# Reshaping a nanobody against a SnoaL-like protein

The target is a SnoaL-like domain-containing protein from Actinomycetes, possibly just one domain of it: MDERGARAIVEEMLRRQQAGDDTFLDELVAVDMVNHAAGPQGRSGLAWILRTIDHDLGPVTLGQHHLIGNGDTVAQHLTLHGTHRESTMPLLADVPPSGRPTSWTFIHIWRVADEIIVEHWACRDDMGLLEQVRG

The starting binder is a nanobody of 120 residues: QVQLVETGGGLVQAGGSLRLSCAASGNISRIKSMGWFRQAPGKQRELVAAIATVGITFYADSVKGRFTISRDNTKGSVYLQMNSLKPEDTAVYYCAAATDAYLTPDTDYWGRGTQVTVSS

Computed backbone of the complex, before any changes:
Amino acid sequence: MDERGARAIVEEMLRRQQAGDDTFLDELVAVDMVNHAAGPQGRSGLAWILRTIDHDLGPVTLGQHHLIGNGDTVAQHLTLHGTHRESTMPLLADVPPSGRPTSWTFIHIWRVADEIIVEHWACRDDMGLLEQVRG
Amino acid sequence: QVQLVETGGGLVQAGGSLRLSCAASGNISRIKSMGWFRQAPGKQRELVAAIATVGITFYADSVKGRFTISRDNTKGSVYLQMNSLKPEDTAVYYCAAATDAYLTPDTDYWGRGTQVTVSS
């Protein structure tokens, strides 16, 4: 997969996410996607993470800052905006729901093979999120 | 400390149904999710279904549409209704609980397990 093809897949995933179209999971993510970041594995694991984030911080909006490709690998720099309504994800489990607006910035790294996302890494500004909700 | 006790396992014909129950006791106030793993002989333990205290559910692909997880928040009990059972569902089923939304194989609290055997 060349850089243009890999970037196009990640851009399409983002467009579907922003539109509330969860078909991206079945169509763009491998059943056995390897997740190197915190959380469960596979397509089902990614779906579970996204639903949990939406429940704790939703409704969410995504603002992409950079999308940088190299071969089959894409770095995606984005901020998730939301409201701290619940506290079930591991990072927030000991923090009472605050009701505060949140901005949570990530760099995801995605690997794409045959137009399908097969691997995921992430760096997350977890301390920034915690500072916003702990007051 | 949290204690988990499973009931409801047994022998059933293919196409049949079973309902598993898991009772949680002890200091359950920190539990954010509960659910079921299963392990067949020679296989790794796999997550079957999970339910968070806030109602979010998860199902493994192999059981979607056939199994339903539910909970009774007032009793700390979790149930797994297993319909249309197949021989490949034969396993020891373990109740598990976690202090966050995700059940994983390294989760802290486990029941002793209950055998489910589906004959052809």
């Amino acid at each position: 997969m060349d850089e243009r093809g890999a970037r196009a897949i990640v851009e399409e995933m983002l467009r579907r996410q922003q539109a509330g179209d969860d078909t991206f999971l079945d169509e763009l993510v491998a059943v056995d996607m390897v997740n190197h970041a915190a959380g469960p594995q596979g397509r089902s694991g990614l779906a579970w993470i996204l639903r949990t984030i939406d429940h704790d911080l939703g409704p969410v909006t995504l603002g992409q800052h950079h999308l940088i490709g190299n071969g089959d690998t894409v770095a995606q720099h984005l901020t998730l905006h939301g409201t701290h309504r619940e506290s079930t994800m591991p990072l927030l489990a000991d923090v009472p729901p605050s009701g505060r607006p949140t901005s949570w910035t990530f760099i995801h790294i995605w690997r794409v093979a045959d137009e399908i996302i097969v691997e995921h890494w992430a760096c997350r500004d977890d301390m920034g999120l915690l500072e916003q909700v702990r007051g | 400390q949290v204690q988990l006790v499973e009931t409801g396992g047994g022998l059933v014909q293919a196409g049949g149904s079973l309902r598993l129950s898991c009772a949680a006791s002890g200091n359950i106030s920190r539990i954010k999710s509960m659910g079921w793993f299963r392990q067949a002989p020679g296989k790794q333990r796999e997550l079957v279904a999970a339910i968070a205290t806030v109602g979010i559910t998860f199902y493994a692909d192999s059981v979607k549409g056939r199994f339903t997880i539910s909970r009774d928040n007032t009793k700390g009990s979790v149930y797994l209704q297993m319909n249309s059972l197949k021989p490949e569902d034969t396993a020891v089923y373990y109740c598990a609980a976690a202090t966050d939304a995700y059940l994983t194989p390294d989760t802290d609290y486990w029941g002793r397990g209950t055998q489910v055997t589906v004959s052809s």

The site includes the target's helical residues Ser44, Trp48, Ile49, Arg51, Thr52, His55 and Pro90, along with loop residues such as Pro40 and Thr88. The nanobody meets it mainly through two loops, CDR2 and CDR3. Residues are numbered sequentially along each chain, without an antibody numbering scheme.

Every structure here is a prediction, and every binding outcome is inferred from those predictions rather than measured. All substitutions are in the nanobody, and each variant is compared with the parent sequence, the best design up to that point.

## 1. What do proline in place of Asp100 and isoleucine in place of Ala101 do?

They are predicted to weaken binding greatly, and the parent sequence stays. In the parent's CDR3, Asp100 rests on the target's Pro90, while Ala101 sits against the target's Thr88 and shares a backbone-to-backbone hydrogen bond with it. The variant has no reliable bound structure. Proline restricts the backbone and isoleucine adds bulk, so either could disturb this close approach.

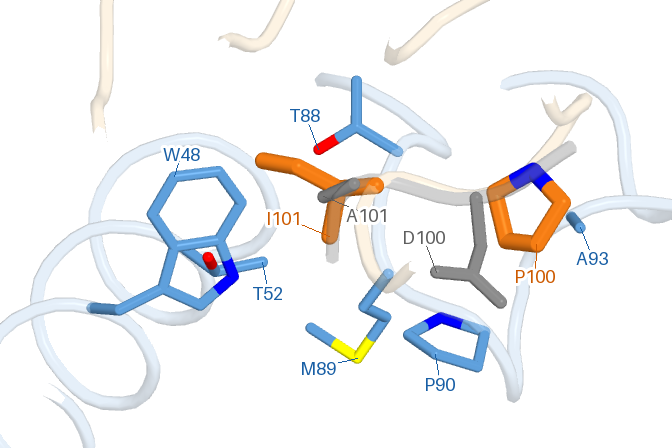
Pro100 and Ile101 near the target's Thr88 and Pro90, with old side chains in gray, new ones in orange and target residues in blue. Dashes in these pictures mark polar contacts in a single prediction; some don't hold up in repeat predictions, and the text doesn't count them.

## 2. How about tyrosine in place of Phe58 and phenylalanine in place of Tyr102?

This pair is predicted to strengthen binding, and both substitutions are carried forward. Residue 58, in CDR2, still lies against the target's Ser44 and Trp48. Residue 102, in CDR3, loses its contact with the target's Gly39 but keeps Pro40, Trp48, Ile49, Thr52 and Pro90. That largely nonpolar patch may prefer a ring without a hydroxyl, though the gain could also come from position 58.

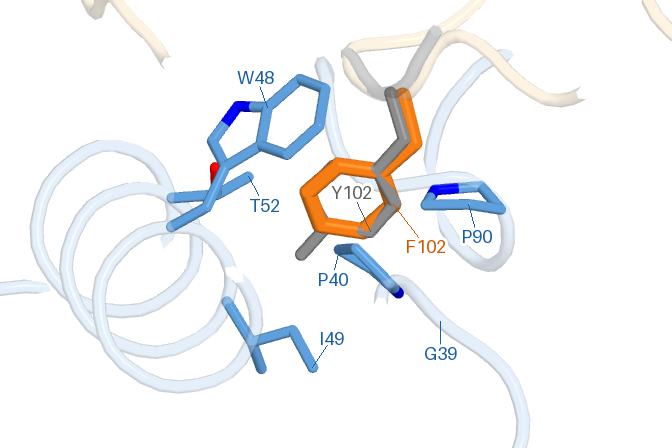
Phenylalanine in place of Tyr102, among the target's Pro40, Trp48, Ile49, Thr52 and Pro90.

## 3. What follows from leucine in place of Ile31 and histidine in place of Asp100?

Predicted binding strengthens, making this the new parent sequence. Residue 31, in CDR1, has no lasting contact with the target in either form. His100 touches the target's Pro90, as aspartate did. A ring is plausibly a better neighbor for proline than a charged carboxylate, but the two substitutions are not tested apart.

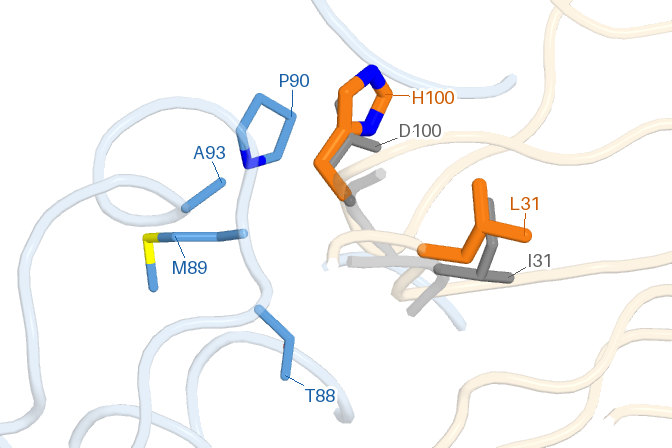
Leu31 and His100 in place of isoleucine and aspartate, with the target's Thr88, Met89, Pro90 and Ala93.

## 4. What happens with serine in place of Thr53 and glycine in place of Asp106?

The variant is predicted to weaken binding and is set aside. Neither position, in CDR2 and CDR3 respectively, holds a steady contact before or after. The nanobody's Lys32 even gains a hydrogen bond to the backbone of the target's Ala93, so contacts do not explain the loss. Glycine may loosen CDR3.

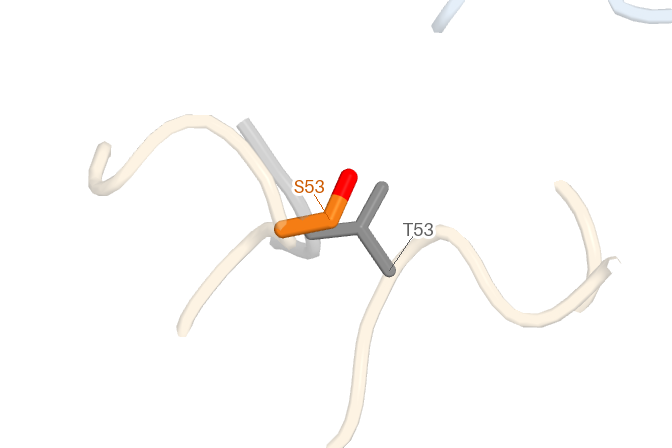
Serine in place of Thr53, with no target residue close enough to draw.

## 5. Where do serine in place of Thr104 and glutamate in place of Pro105 lead?

They leave predicted binding about the same, and the parent sequence is kept. Both CDR3 positions remain without stable target contacts, which may be why they tolerate the change. In the nanobody's framework, Asp61 comes to touch the target's Val31, with no evident benefit.

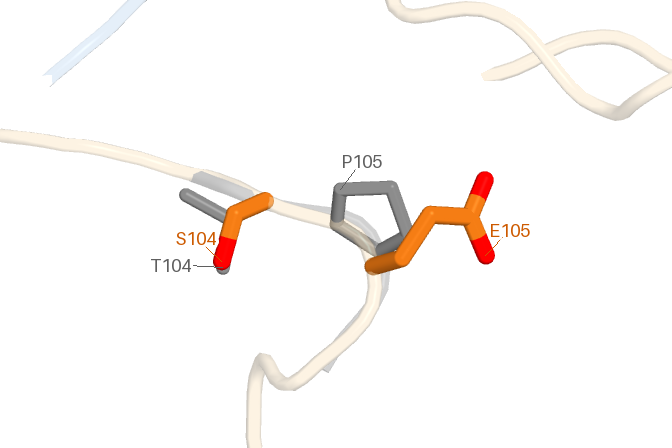
Ser104 and Glu105 in place of threonine and proline, with no target residue near enough to show.

## 6. What about phenylalanine in place of Tyr58 and methionine in place of Phe102?

Binding is predicted to weaken sharply, so neither is adopted. Phe58 keeps the contacts with the target's Ser44 and Trp48, and the nanobody's Asp61 again reaches the target's Val31. Met102 holds most of the nonpolar patch but loses the target's Thr52. A flexible chain may fill this space less well than the ring, although the missing hydroxyl at 58 could contribute.

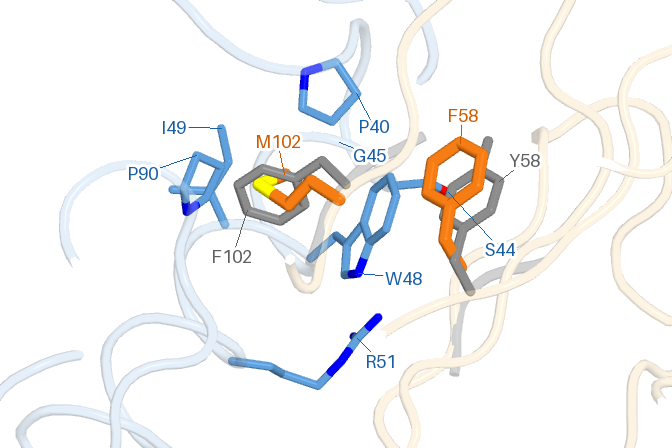
Phe58 and Met102 in place of tyrosine and phenylalanine, beside the target's Ser44, Trp48, Ile49 and Pro90.

## 7. How does a variant fare with threonine in place of Val54 and valine in place of Phe102?

Its predicted binding is far weaker, and the parent sequence stands. Val54, in CDR2, had leaned on the target's His55 and Thr88, while Phe102 spanned the patch around the target's Trp48. The variant cannot be placed on the target with confidence. Threonine makes a nonpolar contact more polar, and valine may be too short to cover the patch.

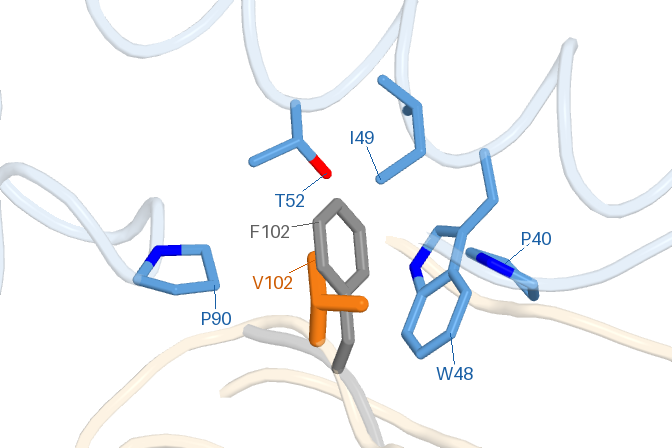
Valine in place of Phe102, facing the target's Pro40, Trp48, Ile49, Thr52 and Pro90.

## 8. What comes of phenylalanine in place of His100 and glycine in place of Ala101?

A large loss of binding is predicted, and the variant is dropped. The parent's contacts with the target's Pro90 and Thr88 give way to an uncertain pose. Glycine removes the methyl group beside Thr88 and frees the backbone that bonds to it, which could be costly. Phenylalanine may also fit poorly at 100.

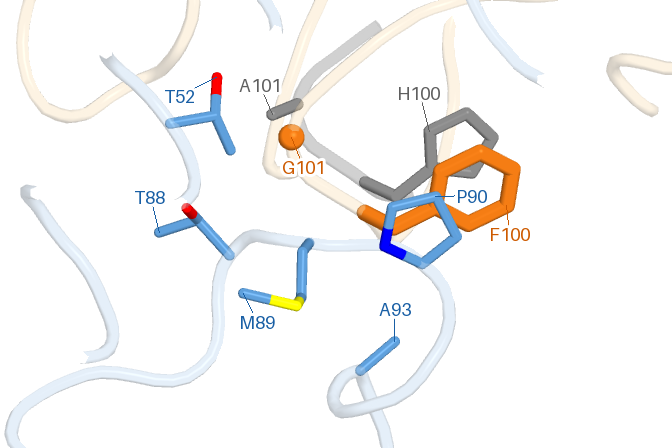
Phe100 and Gly101 in place of histidine and alanine, near the target's Thr88, Met89 and Pro90.

## 9. What is the effect of serine in place of both Ala52 and Thr53?

The two serines are predicted to strengthen binding and join the parent sequence. Residue 52 still makes no steady contact, and Ser53 only grazes the target's Thr88, so a subtle adjustment of CDR2 seems likelier than a direct gain. Ser53 also appeared in variant 4, where predicted binding fell, so its companion substitution appears to matter.

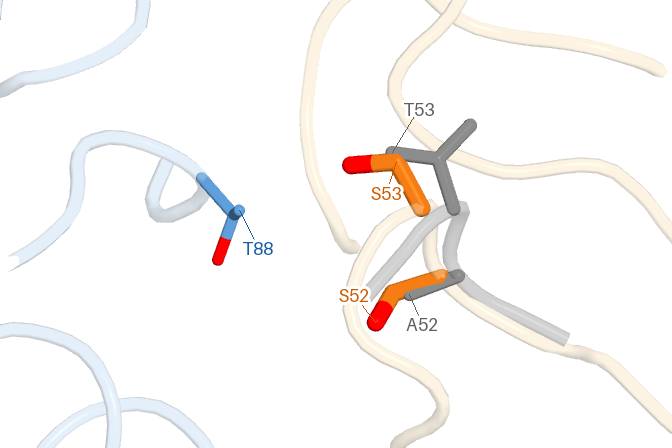
Serines in place of Ala52 and Thr53, with the target's Thr88.

## 10. What do threonine in place of Ser53 and tyrosine in place of Phe102 bring?

Restoring these starting residues is predicted to weaken binding, so the parent sequence remains. Thr53 brushes the target's Thr88 as serine did, and Tyr102 touches the same target residues as phenylalanine. The contacts offer no explanation, but the result agrees with variant 2 in suggesting that a hydroxyl at 102 is unhelpful.

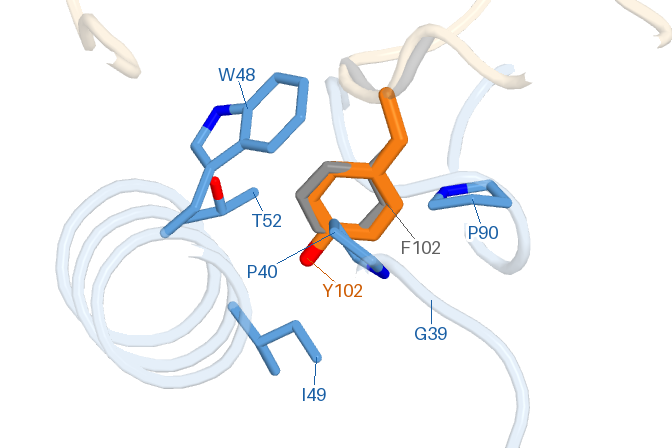
Tyrosine in place of Phe102, among the target's Gly39, Pro40, Trp48, Ile49, Thr52 and Pro90.

## 11. How do tyrosine in place of Lys32 and glutamine in place of Tyr59 play out?

They are predicted to weaken binding substantially and are not kept. In CDR1, Lys32 had donated a hydrogen bond to the backbone of the target's Ser87, whereas Tyr32 rests on the target's Thr88. The nanobody's Val54 loses its own contact there. In CDR2, Gln59 turns a faint touch on the target's Ser44 into a backbone hydrogen bond, and the nanobody's Asp61 meets the target's Val31. These gains apparently cannot offset the disruption around Ser87 and Thr88.

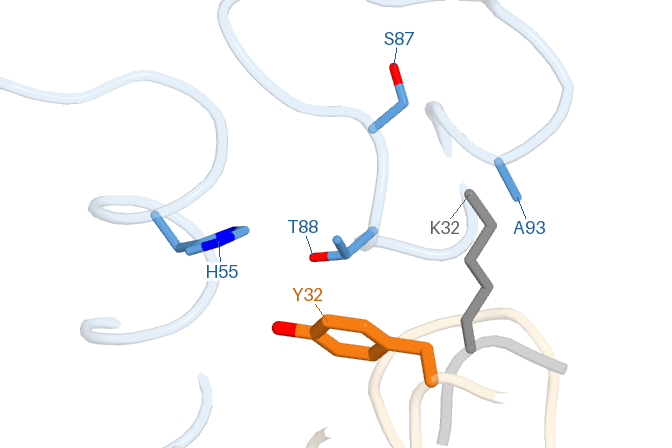
Tyrosine in place of Lys32, near the target's His55, Ser87, Thr88 and Ala93.

## 12. What happens with asparagine in place of Tyr59 and leucine in place of Phe102?

Predicted binding falls steeply, leaving the parent sequence unchanged. Asn59, like tyrosine, only skims the target's Ser44. Leu102 keeps the target's Trp48 and Pro90 but loses Pro40, Ile49 and Thr52, suggesting that a hydrophobic side chain must also have a suitable shape. Losing Tyr59 may hurt too, as in variant 11.

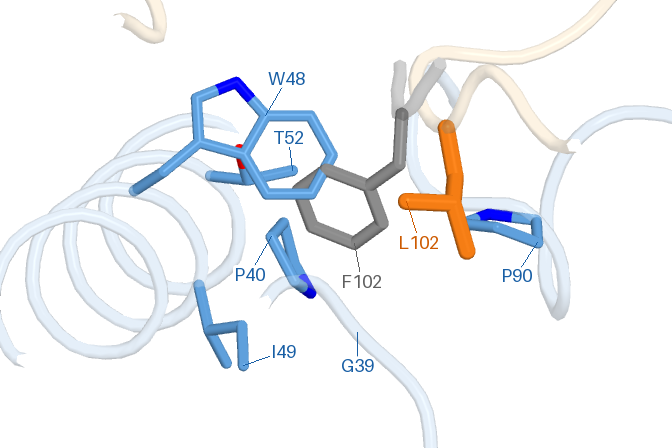
Leucine in place of Phe102, shown with the target's Pro40, Trp48, Ile49, Thr52 and Pro90.

## 13. What about serine in place of Lys32 and glutamine in place of Tyr58?

This combination is predicted to weaken binding severely and goes no further. No dependable pose emerges. Serine is probably too short to reproduce lysine's bond to the target's Ser87, and glutamine lacks the ring that lay against the target's Ser44 and Trp48. Either loss could be responsible.

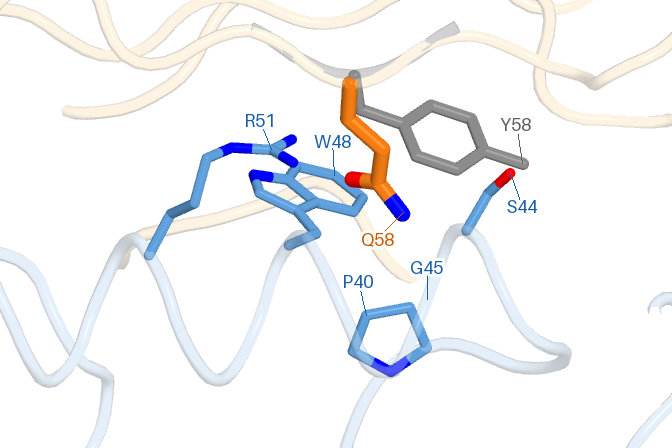
Glutamine in place of Tyr58, laid onto the parent's pose near the target's Ser44, Trp48 and Arg51.

## 14. Where do glutamate in place of Tyr58 and threonine in place of Ala101 take the design?

They take it to much weaker predicted binding, and the parent sequence is retained. How the variant would dock is unclear. Glutamate would put a charge where an aromatic ring met the target's Trp48, while branched threonine could crowd the backbone bond to the target's Thr88.

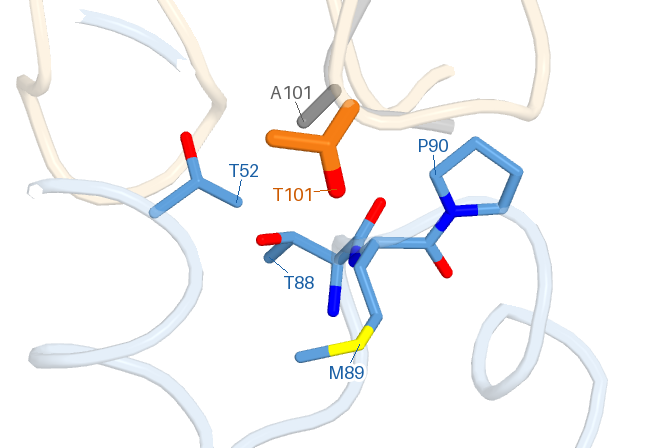
Threonine in place of Ala101, overlaid on the parent's pose beside the target's Thr52, Thr88 and Pro90.

## 15. What follows from glycine in place of Ser33 and serine in place of Thr104?

The pair is predicted to strengthen binding and becomes part of the parent sequence. Neither position contacts the target steadily, but the nanobody's Lys32 adds a hydrogen bond to the backbone of the target's Ala93. Glycine next door may help CDR1 position that lysine. The bond is no guarantee of improvement, since variant 4 had it too.

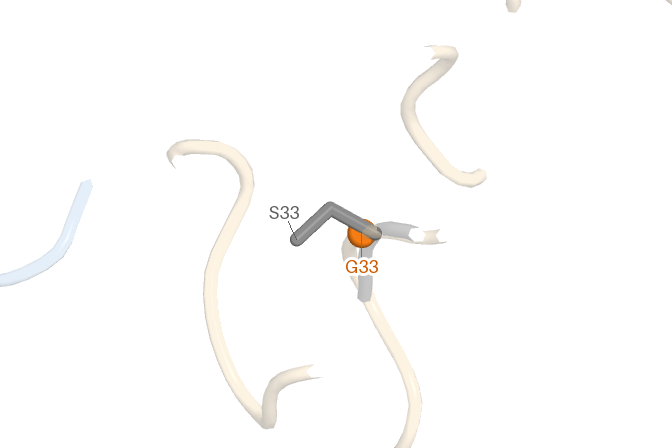
Glycine in place of Ser33, with no target residue within drawing distance.

## 16. How about asparagine in place of His100 and tryptophan in place of Phe102?

Binding is predicted to weaken, so both are passed over. Asn100 still touches the target's Pro90. Trp102 keeps all of phenylalanine's partners, adds the target's Gly39 and forms a hydrogen bond to its Thr52. The extra contacts do not account for the loss; the larger ring may fit awkwardly, or histidine's ring may be missed.

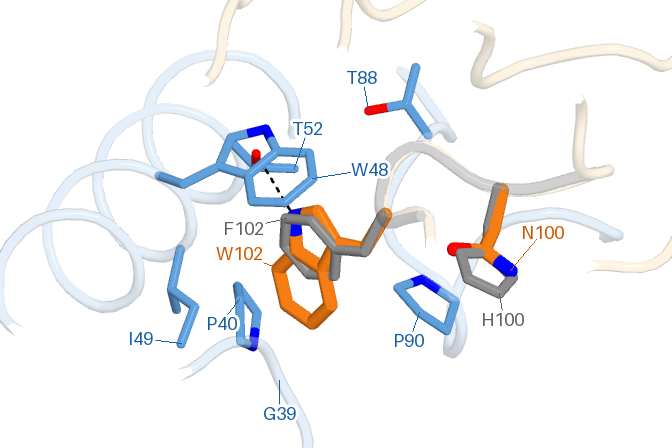
Asn100 and Trp102 in place of histidine and phenylalanine, with the target's Gly39, Trp48, Thr52 and Pro90.

## 17. What do tyrosine in place of His100 and phenylalanine in place of Ala101 do?

They are predicted to weaken binding markedly, and the parent sequence holds. The modelled complex is too uncertain to show whether contacts with the target's Pro90 and Thr88 survive. Two large rings may overcrowd this stretch. Together with variants 1, 8 and 14, this suggests that alanine's size suits position 101, though it never changes alone.

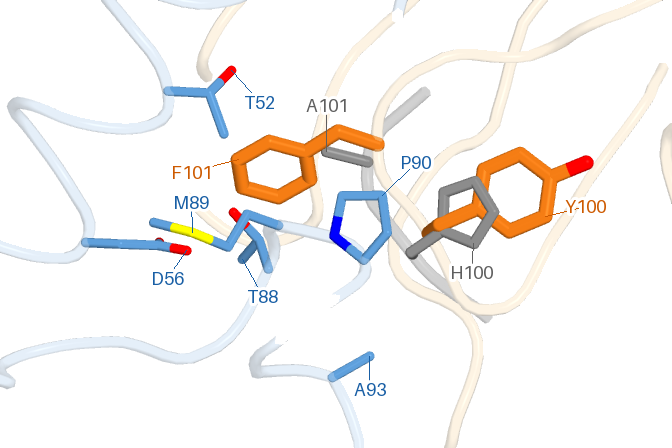
Tyr100 and Phe101 in place of histidine and alanine, set on the parent's pose near the target's Thr52, Thr88 and Pro90.

## 18. What comes of isoleucine in place of Phe102 and valine in place of Leu103?

Predicted binding is essentially unchanged, and the parent sequence is kept. Ile102 loses the target's Pro40 but holds Trp48, Ile49, Thr52 and Pro90. Val103, like leucine, just brushes Trp48, and the nanobody's Val54 loses a contact with the target's Glu86. An aromatic ring at 102 is thus not essential in this setting. Unlike methionine and leucine, isoleucine keeps the Thr52 contact, which may help explain the difference.

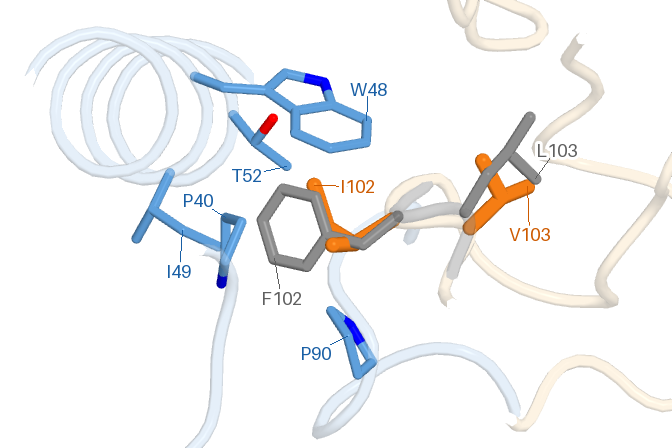
Ile102 and Val103 in place of phenylalanine and leucine, with the target's Pro40, Trp48, Ile49, Thr52 and Pro90.

## The resulting design

The best design overall is variant 15: QVQLVETGGGLVQAGGSLRLSCAASGNISRLKGMGWFRQAPGKQRELVAAISSVGITYYADSVKGRFTISRDNTKGSVYLQMNSLKPEDTAVYYCAAATHAFLSPDTDYWGRGTQVTVSS

It carries Leu31, Gly33, Ser52, Ser53, Tyr58, His100, Phe102 and Ser104. Its interface is confidently modelled, and it is predicted to bind far more strongly than the starting nanobody.

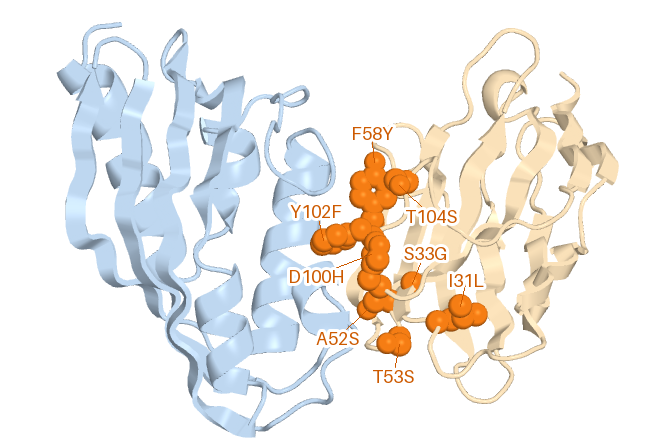
The final complex, with the target in pale blue, the nanobody in pale orange and side chains that differ from the start as orange spheres.

## What this target wants from a binder

The predictions favor a well-fitted hydrophobic side chain at nanobody position 102, covering the target's Trp48, Ile49, Thr52 and Pro90. Phenylalanine also reaches Pro40, and isoleucine does about as well alongside Val103. Position 58 appears to need an aromatic ring against the target's Ser44 and Trp48, with tyrosine in the best design.

Along the target's Ser87 to Ala93 stretch, they favor the nanobody's small Ala101 for its backbone bond to Thr88, His100 against Pro90, and Lys32 donating hydrogen bonds to the backbone of Ser87 and Ala93. Around this core, the nanobody's Leu47 and Ala50 rest on the target's Trp48, and Val54 and Ile56 on its His55. The nanobody's Thr57 makes a backbone hydrogen bond with the target's Arg51, Asp61 and Lys64 bond to its Ser44, and Arg30 forms a salt bridge with its Asp94.

The predictions argue against replacing Ala101, Lys32 or Tyr59, against glutamine or glutamate at 58, and against valine, leucine or methionine at 102, with milder penalties for tyrosine or tryptophan there. Small residues just off the interface, at 33, 52, 53 and 104, accompany predicted gains. Because every substitution came with a partner, these preferences remain inferences about individual positions.